Our starting design is an antibody Fv set against a bacterial RNA-binding S4 domain-containing protein.

Target sequence: MNFTIEGEWIELCQLLKACNLCESGGAAKTLIQGGLVLVDGSVEQRRRKKIYPGQTVLCKDICITTK

Starting design: VH: QVQLQESGPGLVKPSETLSLTCTVSGGSISSDDYTWGWIRQPPGKGLEWIGSIVGLEIPFYNPSLKSRVTISVDTSKNQFSLKMNSMTAADTAVYYCARSKNGNDDDPEDNYGIPFDYWGQGTLVTVSS VL: QSALTQPPSVSGAPGQRVAISCTGSSANIGAGNYVHWYQQLPRTAPKLLIYGASNRASGVPDRFSGSQSGTSASLVITGLQPEDEADYFCQSLDARTDAIVFGTGTKVTVL

Predicted structure:
Amino acid sequence: MNFTIEGEWIELCQLLKACNLCESGGAAKTLIQGGLVLVDGSVEQRRRKKIYPGQTVLCKDICITTK
Amino acid sequence: QVQLQESGPGLVKPSETLSLTCTVSGGSISSDDYTWGWIRQPPGKGLEWIGSIVGLEIPFYNPSLKSRVTISVDTSKNQFSLKMNSMTAADTAVYYCARSKNGNDDDPEDNYGIPFDYWGQGTLVTVSS
Amino acid sequence: QSALTQPPSVSGAPGQRVAISCTGSSANIGAGNYVHWYQQLPRTAPKLLIYGASNRASGVPDRFSGSQSGTSASLVITGLQPEDEADYFCQSLDARTDAIVFGTGTKVTVL
């Protein structure tokens, strides 16, 4: 799925919520800290990691392409 | 301190559904800071992860078991449960429930994935004709 | 799912050093996923021993240490004691399937 970033970047945990992969910030945090989220093919565990346009986020078979 | 206790039948007939419950005491399951998991161990063999539920919302399952496994949470009873359909003799094992806590928000370098820090004592489930 | 590979058994005399390898792949340990270690005494539940490759869980003696590099991890027990006779399992996450994977297990025998 595609996601348009409104500013220069979005925090990874906010991206997961905005794409409806989870409803709460706590669930988003737990997913990320658990190592269940890939950013550009690598495990990312920092919930406040800045995601820029042109990146790929993978979680639970859902692929998010940012622009 | 947090304690986990498995409960359910010790004997299941082939093709029937296993239903197990893990009761949490000394802490609350209502927090979305945890991952709650089910792990099994056939007698004399190693550990096999069955599935987990992350942040009360997101279930993840072992791909080899996914088609017949459901994990659910009942926060009002401070419990989470495992249902496994179509049981066979190969499913005879000790079944454990377990917990993993989130990393530390104050130090992002302390995020270590999903180490299970609390385990139930285990319950033997035998599948026998 | 693939298991992480461990030697089936290792042994040592009291006071000696033993090491247990945990060999994974680019999909789990090599993808940057941490390795955790569990001790399982006979007929008991596993107990978390090492988490995040090298951090000892509460109450674990400093003679237990862990490390991780590339696609592999290692658990080292120095000053081996009779009570260390147990099964030891490593654990990681498979990044491609999001499956938690355990190692095949290693029996430590104290001679």

Every structure and outcome here is computed, and none is measured. Binder residues carry H: or L: for the heavy or light chain, target residues have no prefix, and numbering is sequential along each chain.

In CDR-H2, H:V54, H:I58 and H:F60 gather around the target's L31, while H:E57 hydrogen-bonds to the E23–S24 loop. CDR-H1 reaches S24, K29 and T30. CDR-H3 stretches from the helix bearing T30 and Q33 to the loop bearing Q45, R46 and R47, and CDR-L3 rests on G35, L36 and L38. Each design is compared with the parent sequence, meaning the best so far.

What happens with H:F60Y/H:D105Y/L:A95V? Predicted binding is reduced, and the parent sequence stays. There, H:F60 lies against L31, L36 and K60, H:D105 pairs with R47, and L:A95 touches L38. The variant cannot be placed reliably. Removing an acid beside arginine is a plausible cost, but the three replacements cannot be separated.

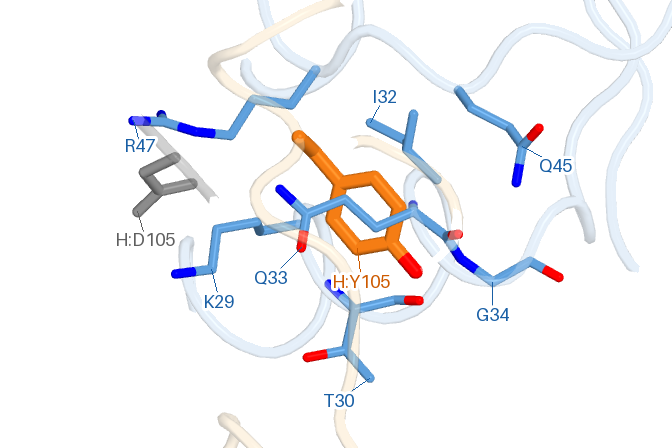
H:D105Y overlaid on the earlier pose near K29, Q33 and R47, with the old side chain gray, the new one orange and the target blue. These views use one predicted model apiece and draw its polar contacts as dashes; the text counts only contacts that most of the models share.

What does H:G103N do alone? Predicted affinity increases, and this becomes the parent sequence. The asparagine keeps a CDR-H3 backbone hydrogen bond to Q33 and adds contact with Q45. The pose also shifts: H:K66 pairs with D61, while H:D33 loses its salt bridge to K29. The gain may owe as much to this reseating as to the side chain.

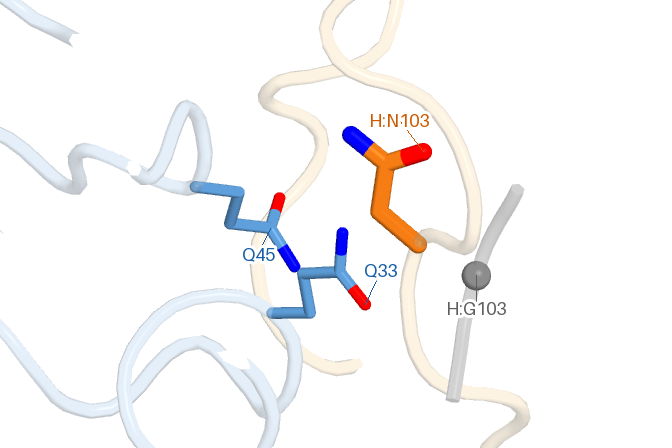
H:G103N beside Q33 and Q45.

How does H:N102S/L:A31F/L:D98Q fare? The predicted effect is positive, and all three carry forward. The pose moves again, and H:S102 hydrogen-bonds to T30, whereas asparagine lay against Q33 and G34. In CDR-L1, phenylalanine reaches the nonpolar L38 and V43, where alanine hardly met the target. L:Q98 keeps a bond to the K60 backbone and adds the L36 backbone, and shedding the charge probably eases repulsion from D61.

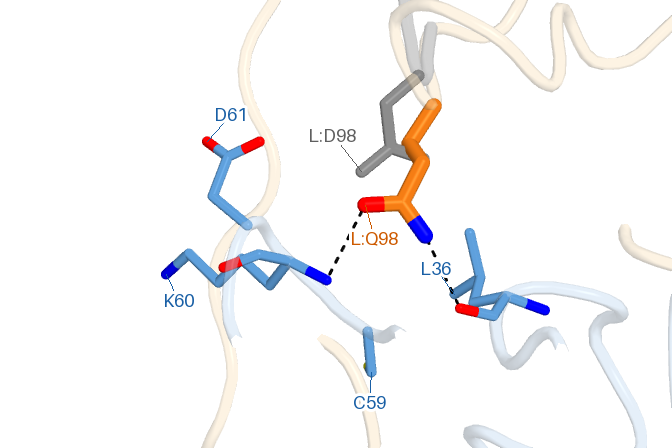
L:D98Q near L36, K60 and D61, with the old binder overlaid on the new pose.

And H:V54A/H:D106E? This design is far less likely to bind, by the model, and yields no trustworthy structure. In the parent sequence, H:V54 sits on T30 and L31, and H:D106 forms a salt bridge with R47. Alanine may leave a gap against the helix, or the longer glutamate may misplace its charge.

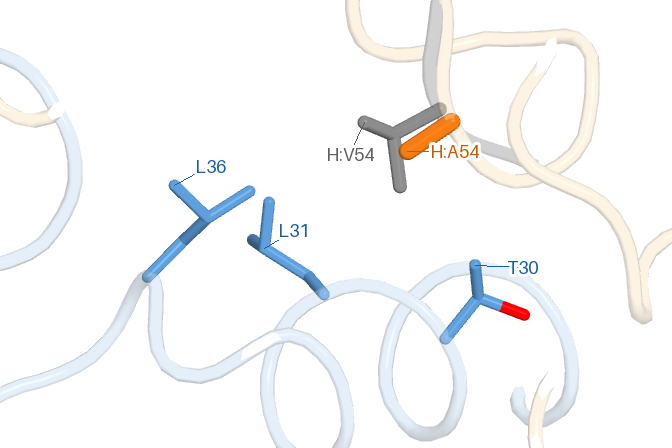
H:V54A beside T30, L31 and L36.

What follows from H:S102A/H:N111R/H:I114V, all in CDR-H3? Predicted affinity decreases sharply. Alanine still touches T30 but has no hydroxyl to bond with it. Arginine retains a backbone bond to Q45 but gives up the asparagine's fit against Q33 and Q45. Valine, a carbon shorter than isoleucine, no longer holds G34 and L36. These losses may add up.

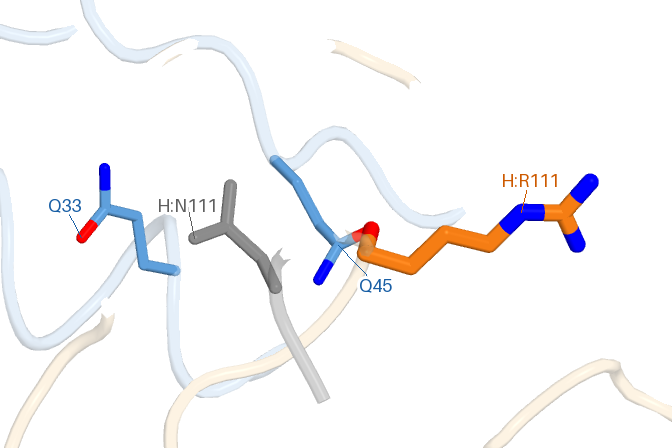
H:N111R next to Q33 and Q45.

What about H:N103G/H:P108S/H:N111H in the same loop? Predicted binding is improved, giving a new parent sequence. Histidine preserves the fit against Q33 and Q45 and adds a hydrogen bond to Q33. The restored glycine bonds through its backbone to K29 and Q33. Serine loses the proline's contact with R46, but H:D107 takes it up, and H:D105 pairs with K29 as H:D106 releases R47. Asparagine at H:103 helped earlier, so its value seems to depend on context.

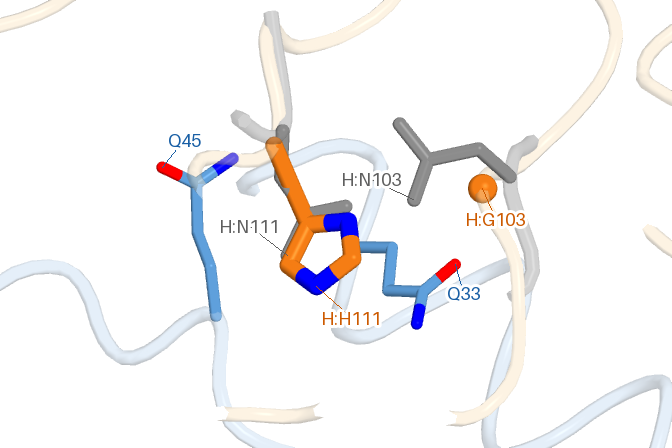
H:N111H and H:N103G with Q33 and Q45.

Where does H:F60I/H:I114A lead? To a large drop in predicted affinity, with no dependable pose. The parent sequence covers L36 with both side chains, H:F60 also meeting L31 and K60, and H:I114 meeting G34. Shrinking both probably leaves this hydrophobic patch poorly buried.

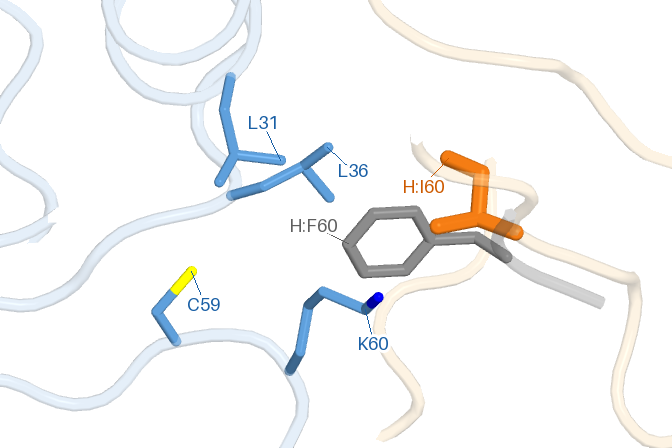
H:F60I among L31, L36, C59 and K60.

What comes of H:G55P/H:N104E/H:Y112F? The predicted effect is strongly negative, and the binder's placement becomes uncertain. Beforehand, H:G55 grazes A27 and T30, H:N104 bonds to Q33 through its backbone, and H:Y112 brushes Q33 and Q45. These contacts explain little, though rigid proline could distort CDR-H2.

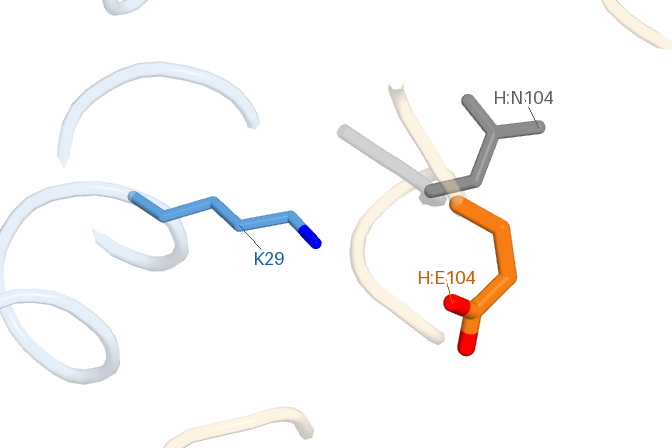
H:N104E near K29.

Does L:Y34N alone make a difference? Predicted binding is essentially unchanged, so the parent sequence stands. This CDR-L1 tyrosine only skims Q45, and asparagine finds no lasting partner, which suggests a peripheral position. H:D107 loses contacts along R46 to R48 without evident cost.

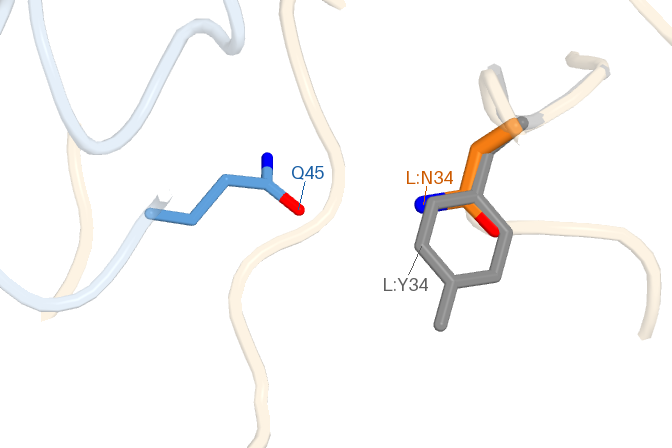
L:Y34N near Q45.

How about H:G55R/H:G113S/L:F31Y? Predicted binding is greatly reduced, and no reliable pose emerges. In the parent sequence, H:G55 lies just off the helix, H:G113 bonds backbone to backbone with Q33, and L:F31 covers L38 and V43. Side chains replacing glycines might crowd the helix, or the tyrosine hydroxyl might suit its nonpolar neighbors poorly.

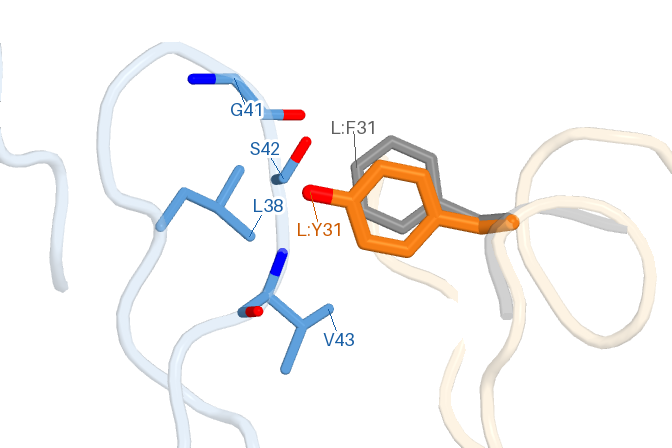
L:F31Y overlaid on the earlier pose, near L38 and V43.

What would you expect of H:D33L/H:G55H/L:L93I? By the model, it is much less likely to bind. Both heavy-chain positions go from glancing contact to resting on the helix around G26 and T30. Yet H:D32 loses its hold on S24, G26 and T30, and L:I93 keeps L36 but not G35. The added bulk may displace H:D32, so new contacts need not mean a better interface.

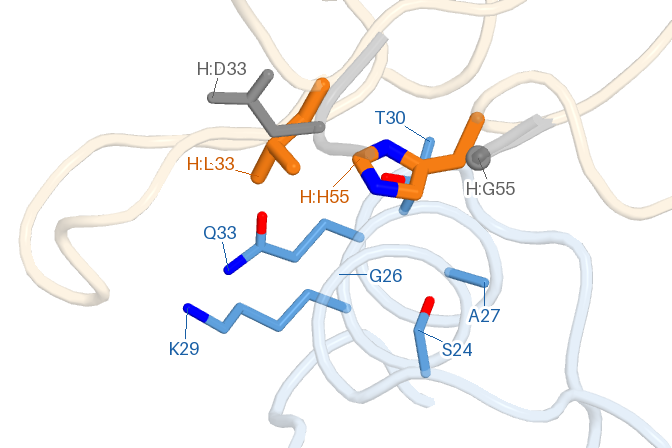
H:G55H and H:D33L along G26, A27, K29 and T30.

And if the replacements are H:D33E/H:G113F/L:L93R? Predicted affinity falls steeply. H:E33 stays marginal, like the aspartate. Phenylalanine leans on Q33 and G34 but forfeits the glycine's backbone bond, while L:R93 still touches L36 and bonds to the G34 backbone. H:S102, H:D107 and H:H111 each lose hydrogen bonding, suggesting that CDR-H3 is pushed out of place.

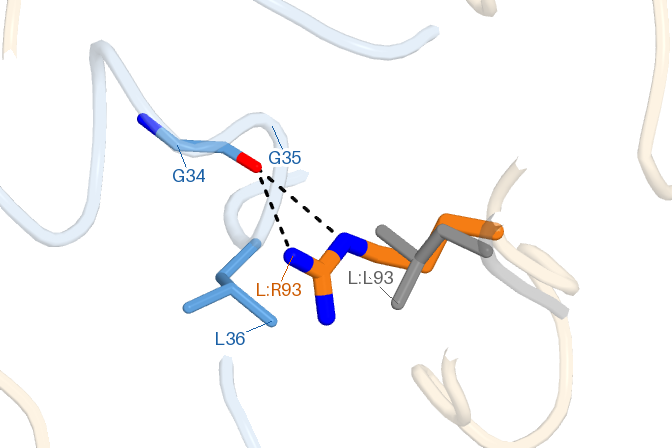
L:L93R beside G34, G35 and L36.

What does H:P59Q/L:A95S bring? Predicted binding is improved, and this is now the parent sequence. Glutamine makes the same backbone bond to K60 as proline, and serine just grazes V43 where alanine had no steady partner. H:I58 regains L31, but it also does so in the previous two designs, so the contacts leave this gain unexplained.

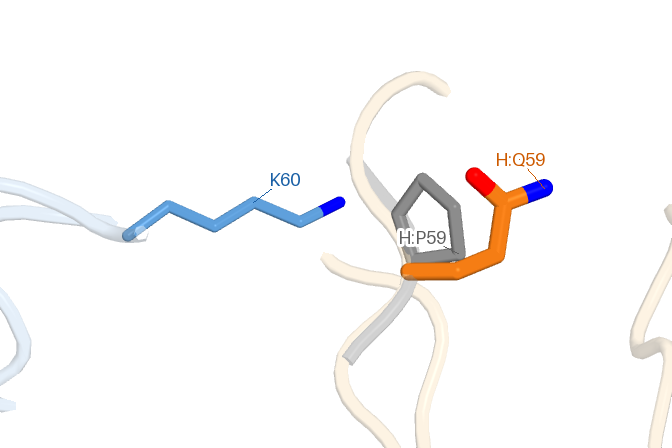
H:P59Q next to K60.

How does the model respond to H:D32T/L:Q98L? The predicted effect is large and negative. Threonine keeps none of the aspartate's contacts with S24, G26 and T30. Leucine touches L36, but its side chain cannot make glutamine's hydrogen bonds to the L36 and K60 backbone. Both sites appear to need a polar group with enough reach.

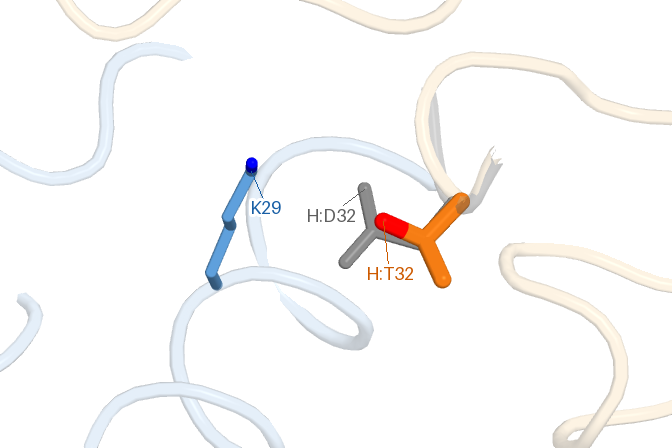
H:D32T near K29, with the old binder overlaid on the new pose.

What of H:E57V/H:G113Q? Predicted affinity decreases. The glutamate bonds to S24 and the E23–S24 backbone, whereas valine only brushes that region. H:Q113 gains G34, G35 and Q45 but loses the backbone bond to Q33, and H:D105 parts from R47. The new contacts apparently do not repay the lost polar ones.

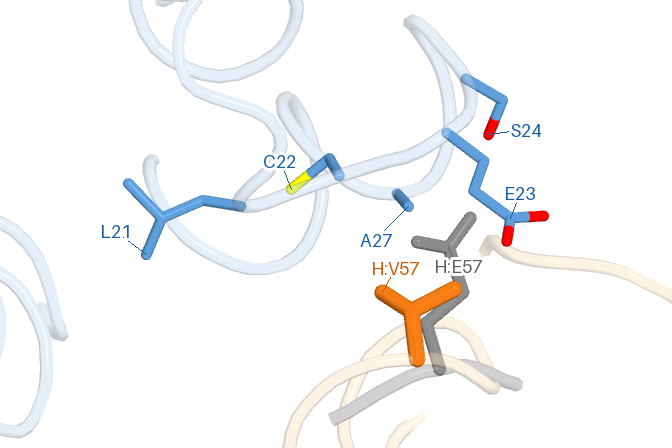
H:E57V near C22, E23, S24 and A27.

How does H:D32Y/H:V54I/L:F31I compare? It is less likely to bind, by the model. Tyrosine spreads over S24, G26 and A27 without the hydrogen bond to S24. H:I54 adds L36 to the valine's contacts, while H:I114 loses L36 and H:G113 loses its bond to Q33. L:I31 no longer reaches L38 and V43. Any of these losses could contribute.

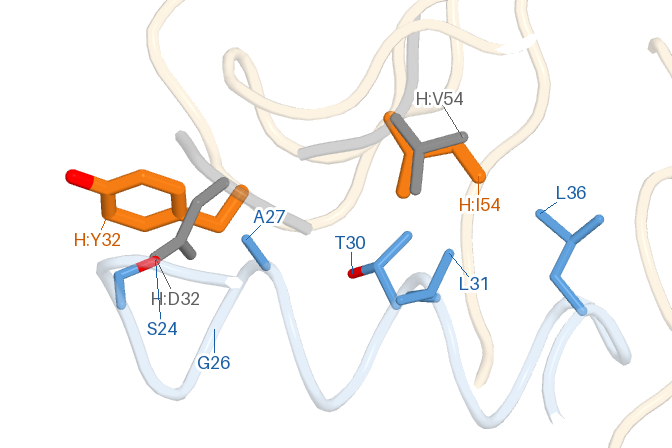
H:D32Y and H:V54I with S24, G26, T30, L31 and L36.

The best design overall therefore carries H:P59Q/H:N102S/H:P108S/H:N111H/L:A31F/L:A95S/L:D98Q. Its predicted binding is far better than the start's, and its interface is modelled with confidence.

Final design: VH: QVQLQESGPGLVKPSETLSLTCTVSGGSISSDDYTWGWIRQPPGKGLEWIGSIVGLEIQFYNPSLKSRVTISVDTSKNQFSLKMNSMTAADTAVYYCARSKSGNDDDSEDHYGIPFDYWGQGTLVTVSS VL: QSALTQPPSVSGAPGQRVAISCTGSSANIGFGNYVHWYQQLPRTAPKLLIYGASNRASGVPDRFSGSQSGTSASLVITGLQPEDEADYFCQSLDSRTQAIVFGTGTKVTVL

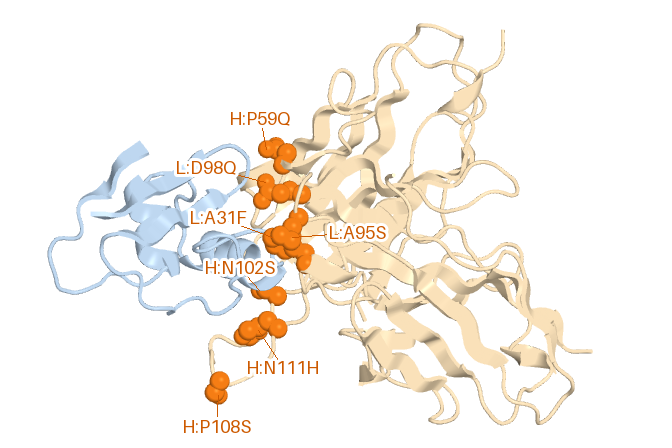
The final complex, with the target pale blue, the binder pale orange and side chains that differ from the start as orange spheres.

So what does this target want? Most replacements come in groups, so lessons about single positions are inferences. The predictions favor hydrophobic cover over L31 and L36 from H:V54, H:I58, H:F60, H:I114 and L:L93, extended to L38 and V43 by the ring of L:F31. They favor acids at H:32 and H:57 for hydrogen bonding around S24, and at H:105 for pairing with K29 and R47. They also favor neutral polar partners: H:S102 for T30, H:H111 for Q33 and Q45, and L:Q98 for the backbone of L36 and K60.

Every design that replaces H:G55 or H:G113 has reduced predicted binding. The predictions thus favor keeping those glycines, and they argue against shrinking the hydrophobic side chains or trading well-placed hydrogen bonds for bulk.